# Side-chain swaps in a nanobody against a Pontibacter STAS/SEC14 domain-containing protein

Target, a STAS/SEC14 domain-containing protein from Pontibacter: MFEFENSYLLLWVDTTIHLMYSDWLRPVTTEEYREGNNLLLEQLREKDIQNWIADSSRLGDISQEDEKWTLQEFVPALAASNLLKLARIGGEDTGSHAKFEQFVKRAEPIYIGNIQVRQFITYKEAADWVGEIPV

Starting binder, a 118-residue nanobody: EVQLVESGGGLVQPGGSLTLSCAASGSTFSIFVMAWYRQAPGKKRELVAGISTSGSILYMDSVKGRFTISRDNAKNSVYLQMNSLRAEDTAVYYCAALVMGGRPKYYWGQGTLVTVSS

Folding the sequences together gives this model.
Amino acid sequence: MFEFENSYLLLWVDTTIHLMYSDWLRPVTTEEYREGNNLLLEQLREKDIQNWIADSSRLGDISQEDEKWTLQEFVPALAASNLLKLARIGGEDTGSHAKFEQFVKRAEPIYIGNIQVRQFITYKEAADWVGEIPV
Amino acid sequence: EVQLVESGGGLVQPGGSLTLSCAASGSTFSIFVMAWYRQAPGKKRELVAGISTSGSILYMDSVKGRFTISRDNAKNSVYLQMNSLRAEDTAVYYCAALVMGGRPKYYWGQGTLVTVSS
């Protein structure tokens, strides 16, 4: 069991069930966005994480520069991990969901065939979808 | 907040059987996994079996084929059928629930003693 929390990011990993949970606690600066995502990638690289529930509902919109970094740096590193399912908890706002879906379409060629990515409004729906204890 | 109550522990002979039960109450909507752990004297607590909300099941290797976990969602209950019991299965057995309504949290029962002795 591994837990980490600072002013902008909560991170929780249970290696017994191959599950990571993360929660962006507020909107962040570019520096915080890089720092937090690098910490998440460190866990994905060092631990056998197969399912990730990521709450981004309080993150808000990120800059075009941060989106570019995510596509060019974060997504390829994610695709090289053991991850199988990423369940994103987004805001209830339909605009937020649409922006994420557009990003996923751009990113999908990089991780296609390796990772399934879905959005959810509730933790229960996300948990039900990733709800398998890896065998 | 979740409360867990175990029952069904006791003394059995090697090769015998027991059924453990665990009932969850309180804010049970966000339970992601229900599981059985055990702790033998002088040993670390270890996962025995777990069952997710989707019905995915995990067993530790030493109990596969002998133990069966099941869940009754209507009663918020989980059961552990233990067959072909061995002396090394002697432990306090704990029910656990992983709640995922935000920050993940394990809730624990008080434990039920299983003693396997000839």

The site has two neighbouring parts. The target's strands present Leu10, Trp12, Leu19, Tyr21 and Ile53 alongside acidic Glu3, Glu5 and Asp14, and face the binder's CDR3 loop. A target helix carrying Tyr123 through Gly131, with the loop that follows, mainly faces CDR1 and CDR2. Numbering is sequential along each chain and follows no antibody scheme.

Every structure and binding verdict here is computed, not measured. Each round modifies the incumbent, the best design so far.

## Round 1: p.Ser54Met

Binder Ser54, in CDR2, hydrogen-bonds to the backbone of target Gly131. When p.Ser54Met goes into the binder, predicted affinity rises, and the variant becomes the incumbent.

Met54 lies against target Asp128, Gly131 and Glu132. Binder Ser56 trades contact with target Glu132 for a hydrogen bond to the Ile133 backbone, while binder Val33 and Leu58 leave Ile133. The longer, nonpolar side chain probably helps by covering the helix end, where glycine leaves room.

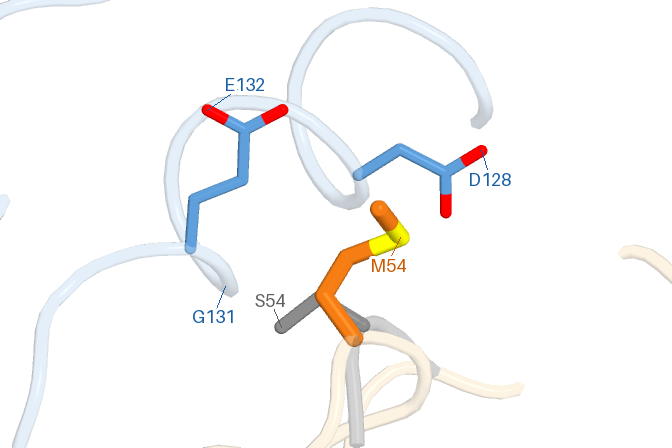
The p.Ser54Met swap beside Asp128, Gly131 and Glu132, with the old side chain gray, the new one orange and target residues blue. The close-ups each come from a single predicted structure, whose polar contacts are dashed; the discussion ignores those that don't recur across predictions.

## Round 2: p.Ser52Thr

Binder Ser52, also in CDR2, touches target Gly131 and hydrogen-bonds to its backbone. With p.Ser52Thr, the binder's modelled hold tightens, and the swap is carried forward.

Thr52 keeps both interactions. Binder Ser56 exchanges its hydrogen bonds to the target's Gly131 and Ile133 backbone for a backbone-to-backbone bond with Gly131. Binder Tyr106 gains target Trp12, and binder Leu58 loses target Val135. Threonine's branching may steady the loop while preserving the hydroxyl.

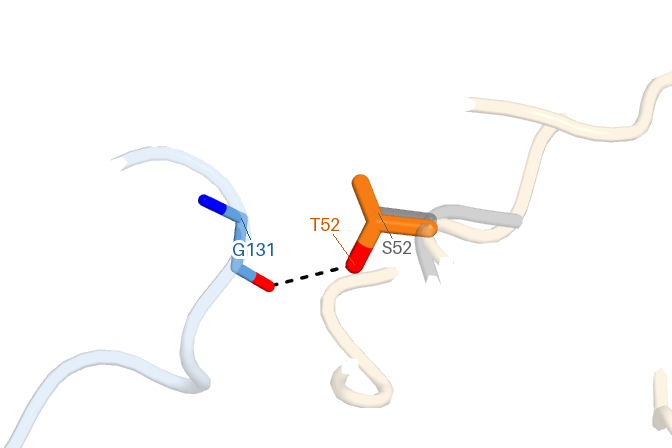
The p.Ser52Thr swap beside target Gly131.

## Round 3: p.Leu98Phe

Binder Leu98, in CDR3, rests against target Trp12. Applied here, p.Leu98Phe yields a much looser predicted binder, and the incumbent stays.

The variant has no reliable placement on the target, so its contacts are unknown. A larger, rigid ring may not fit where leucine meets the tryptophan.

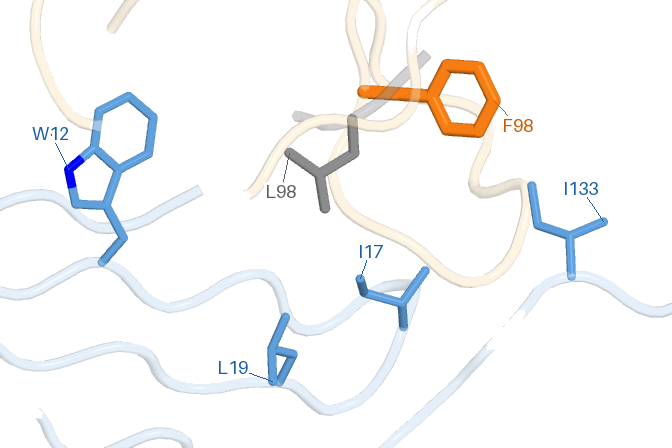
The p.Leu98Phe swap with target Trp12, Ile17, Leu19 and Ile133.

## Round 4: p.Met100Val/p.Arg103Asn

In CDR3, Met100 touches target Tyr21, while Arg103 forms salt bridges with target Glu3 and Glu5 and leans on Leu10. The p.Met100Val/p.Arg103Asn mutation severely compromises predicted affinity and is dropped.

No dependable bound structure emerges. Asparagine lacks arginine's charge and valine lacks methionine's reach, so either swap, or both, could be responsible.

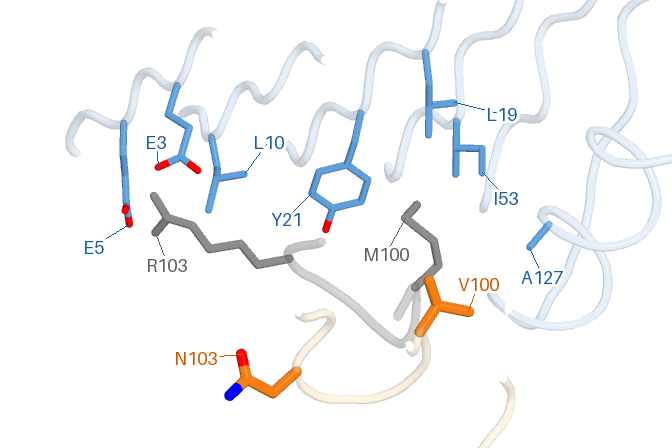
The p.Met100Val/p.Arg103Asn variant laid onto the earlier design's pose, near target Glu3, Glu5, Leu10 and Tyr21.

## Round 5: p.Pro104Ala

Binder Pro104, in CDR3, sits against target Trp12 and Tyr21. Note on p.Pro104Ala: it greatly weakens predicted affinity, so proline stays.

The modelled complex is too uncertain to read. Alanine probably gives up both the backbone restraint of proline and the favorable fit of its ring against aromatic side chains.

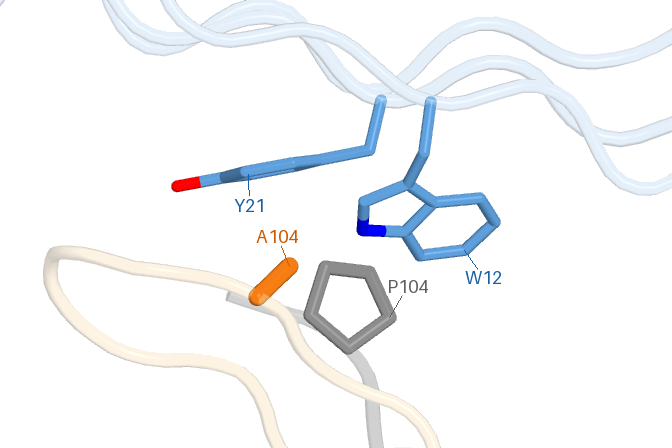
The p.Pro104Ala swap with target Trp12 and Tyr21.

## Round 6: p.Pro104Tyr

The same binder proline, next to target Trp12 and Tyr21, now gives way to an aromatic residue. When p.Pro104Tyr goes in, expected affinity falls sharply, and the incumbent stands.

No contacts can be assigned with confidence. Since a large ring fares badly just as alanine does, proline's particular shape seems to matter more than the amount of surface offered.

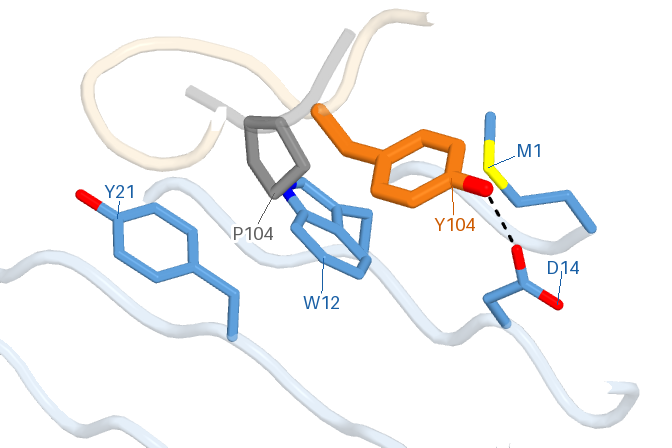
The p.Pro104Tyr swap with target Met1, Trp12, Asp14 and Tyr21.

## Round 7: p.Arg103Trp

Binder Arg103 pairs with target Glu3 and Glu5 and touches Leu10. With p.Arg103Trp, the computed hold loosens greatly, and arginine is retained.

Trp103 spreads across target Glu3, Leu10, Leu11, Trp12 and Tyr21, but the salt bridges disappear, as does the backbone bond between binder Ser56 and target Gly131. Broader packing apparently cannot replace a positive charge at this acidic patch.

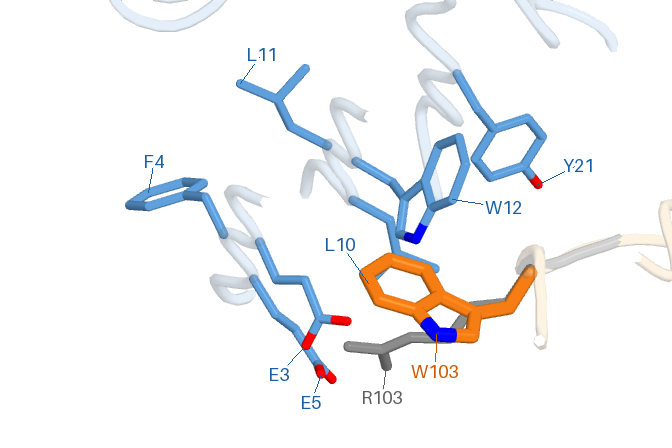
The p.Arg103Trp swap with target Glu3, Glu5, Leu10, Leu11, Trp12 and Tyr21.

## Round 8: p.Met54Gly

Binder Met54 covers target Asp128, Gly131 and Glu132. Applied to the incumbent, p.Met54Gly yields a looser predicted binder and is set aside.

Gly54 only grazes target Gly131, Glu132 and Ile133. Lost packing over the helix end is the likely cost, perhaps along with a more mobile CDR2.

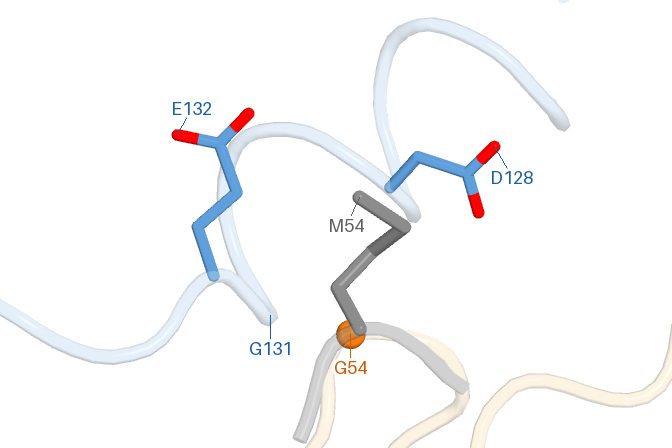
The p.Met54Gly swap with target Asp128, Gly131 and Glu132.

## Round 9: p.Pro104Met

A flexible, nonpolar chain replaces binder Pro104 at its contact with target Trp12 and Tyr21. The p.Pro104Met mutation heavily compromises modelled affinity, leaving the incumbent in place.

How this variant would sit is unresolved. Together with alanine and tyrosine, it suggests that hydrophobicity is not enough and that CDR3 depends on proline's geometry.

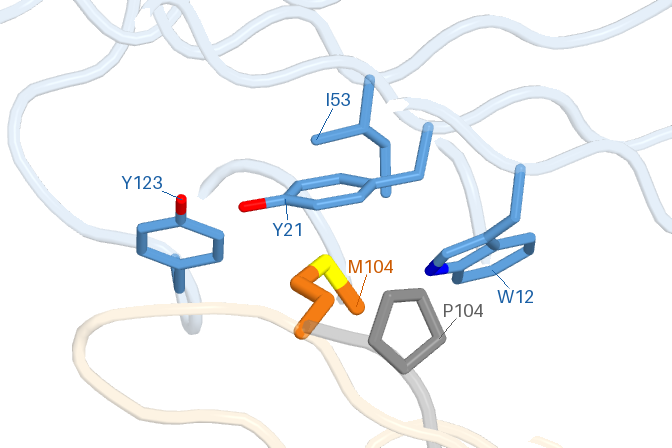
The p.Pro104Met swap with target Trp12, Tyr21, Ile53 and Tyr123.

## Round 10: p.Ser56Arg/p.Gly101Glu

Ser56 in CDR2 shares a backbone-to-backbone hydrogen bond with target Gly131, and Gly101 in CDR3 just brushes target Tyr123. Note on p.Ser56Arg/p.Gly101Glu: it improves predicted affinity, and both swaps join the incumbent.

Arg56 keeps the backbone bond and adds packing against Gly131. Glu101 still hardly reaches Tyr123, while binder Met100 gains contact with target Ile53. The added packing may explain the gain, but neither swap can be credited alone.

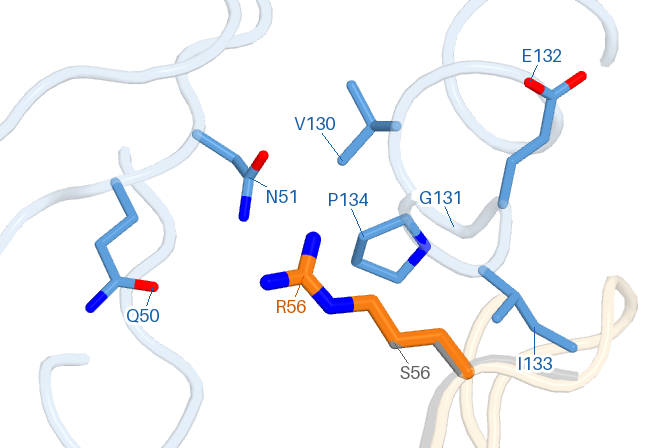
The p.Ser56Arg swap with target Gln50, Asn51 and Val130 through Pro134.

## Round 11: p.Met54Gly

With Arg56 now nearby in the binder, Met54 still lies over target Asp128, Gly131 and Glu132. When p.Met54Gly goes into this background, computed affinity falls, so methionine stays.

Gly54 makes only faint contact with target Gly131 and Ile133, and Arg56 loses its packing against Gly131. Binder Thr53 gains a hydrogen bond to target Asp128, which seemingly does not make up for the missing side chain.

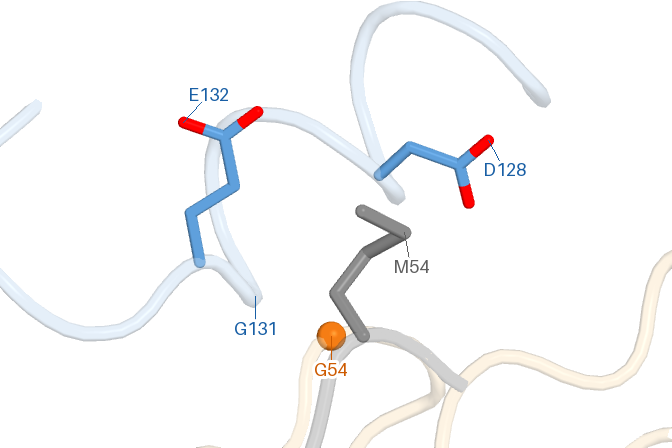
The p.Met54Gly swap beside target Asp128, Gly131 and Glu132.

## Round 12: p.Met54Ser

This swap restores the starting serine where binder Met54 meets target Asp128, Gly131 and Glu132. With p.Met54Ser, the predicted hold loosens by a wide margin, and the incumbent is kept.

Ser54 touches Gly131 and Glu132 and hydrogen-bonds to the Asp128 backbone, and binder Thr53 also bonds to Asp128. However, binder Arg56 and Met100 lose their packing against target Gly131 and Ile53, respectively. Nonpolar cover appears worth more here than hydrogen bonds that compete with water. The contacts do not clearly explain why serine costs more than glycine.

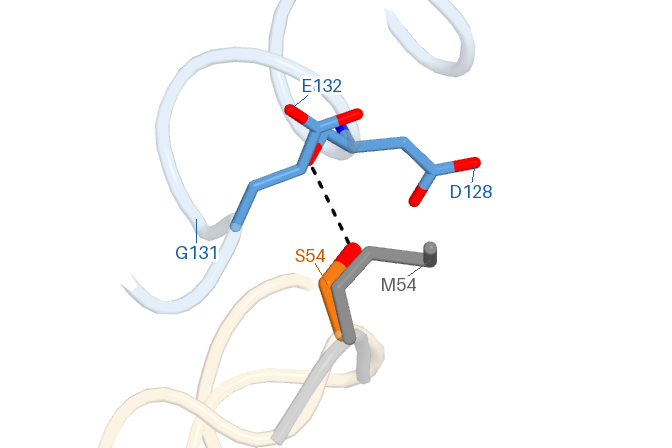
The p.Met54Ser swap with target Asp128, Gly131 and Glu132.

## Round 13: p.Arg103Ala/p.Pro104Met

Binder Arg103 engages target Glu3, Glu5 and Leu10, and its neighbour Pro104 meets target Trp12 and Tyr21. Applied together, p.Arg103Ala/p.Pro104Met yields a far looser binder in the prediction and is discarded.

The complex has no trustworthy arrangement. Because p.Pro104Met is already very costly alone in round 9, this result says little about the alanine.

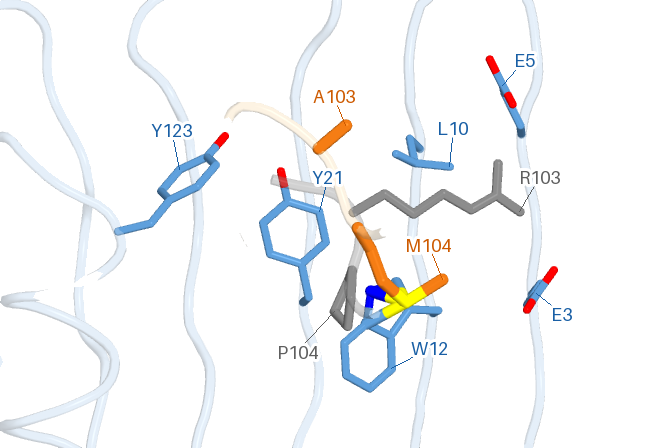
The p.Arg103Ala/p.Pro104Met swaps with target Glu3, Glu5, Leu10, Trp12 and Tyr21.

## Round 14: p.Phe29Tyr

Binder Phe29, in CDR1, rests against Lys124 of the target helix. The p.Phe29Tyr mutation spares predicted affinity, leaving it about the same, and the incumbent keeps phenylalanine.

Tyr29 makes the same contact. The shared ring probably does the packing, with the hydroxyl adding little.

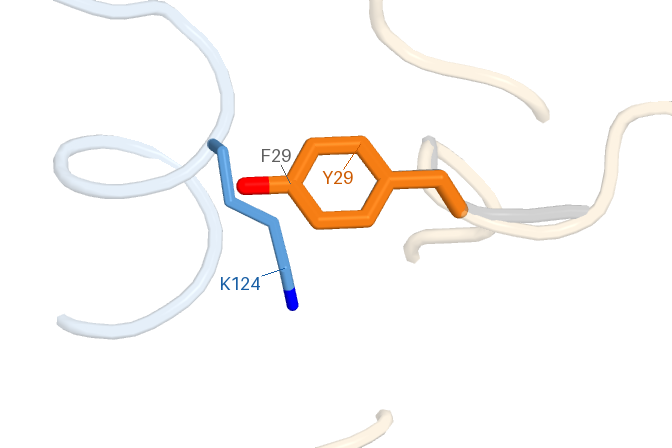
The p.Phe29Tyr swap beside target Lys124.

## Round 15: p.Arg56Leu/p.Tyr106Gln

Binder Arg56 touches target Gly131 and bonds to it backbone to backbone. Tyr106, in CDR3, contacts target Met1 and Trp12 and hydrogen-bonds to Asp14. Note on p.Arg56Leu/p.Tyr106Gln: it drastically weakens expected affinity and is not carried forward.

The binder cannot be placed reliably. Leucine could in principle keep a backbone bond, which casts suspicion on the loss of the tyrosine, but the two effects are not separated.

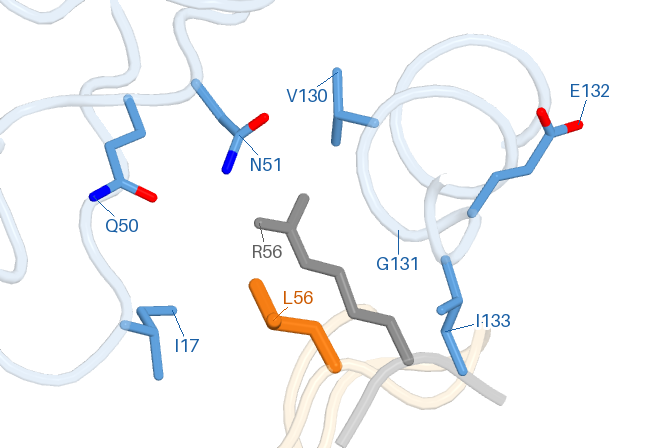
The p.Arg56Leu swap with target Ile17, Gln50, Asn51 and Val130 through Ile133.

## Round 16: p.Met100Trp/p.Arg103Tyr

Binder Met100 touches target Ile53, while binder Arg103 bridges to target Glu3 and Glu5 and lies along Leu10. When p.Met100Trp/p.Arg103Tyr goes in, predicted affinity falls steeply, and the incumbent stays.

No credible binding geometry results. Lost charge would agree with round 7, though crowding by the tryptophan could also contribute.

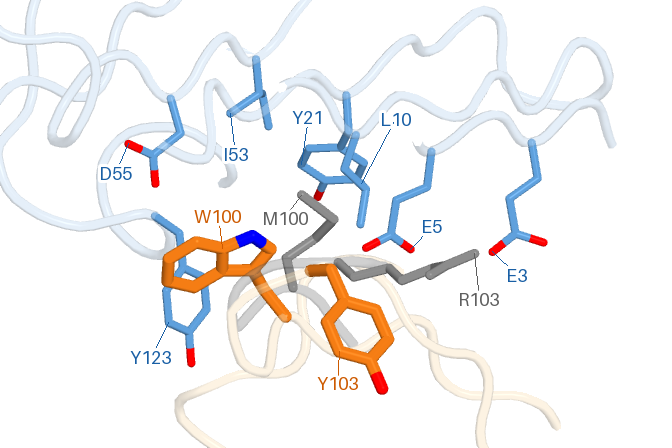
The p.Met100Trp/p.Arg103Tyr swaps with target Glu3, Glu5, Leu10, Tyr21 and Ile53.

## The best-ranked design

The best design in the series carries p.Ser52Thr/p.Ser54Met/p.Ser56Arg/p.Gly101Glu. Its predicted binding is far better than the start's, and its interface is modelled with confidence.

Final sequence: EVQLVESGGGLVQPGGSLTLSCAASGSTFSIFVMAWYRQAPGKKRELVAGITTMGRILYMDSVKGRFTISRDNAKNSVYLQMNSLRAEDTAVYYCAALVMEGRPKYYWGQGTLVTVSS

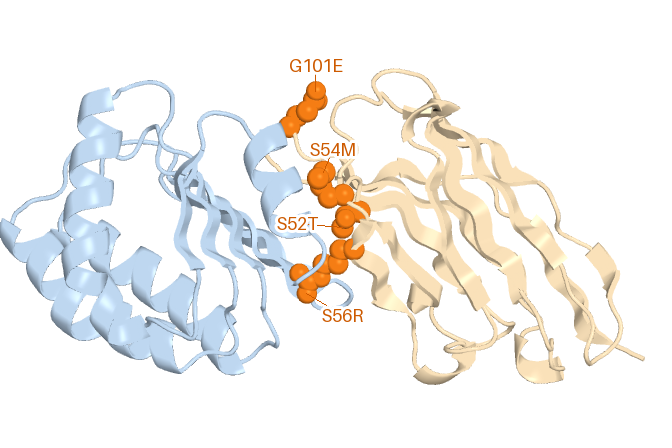
The whole final complex, with the target pale blue, the binder pale orange and side chains that differ from the start as orange spheres.

## What this target wants from a binder

On the target's strands, the predictions favor a closely fitted CDR3. Binder position 104 needs proline against target Trp12 and Tyr21, and position 98 prefers leucine to phenylalanine beside Trp12. Position 103 appears to need a long, positive side chain for target Glu3 and Glu5. Binder Met100, against target Ile53, and Tyr106, against target Met1, Trp12 and Asp14, are sensible to keep, although neither is tested alone.

At the target's helix end, the predictions favor a CDR2 gathered around Gly131, with threonine at 52, a long nonpolar methionine at 54 and a backbone hydrogen bond from 56. Binder Arg56 and Glu101 are supported only as a pair. In CDR1, either phenylalanine or tyrosine serves at 29, while Phe32, never varied, contacts target Leu19, Ala127, Val130 and Gly131.

The predictions argue against replacing the binder's Pro104, removing the charge at 103, putting an aromatic ring at 98 or shrinking residue 54, even when the change brings new contacts or hydrogen bonds.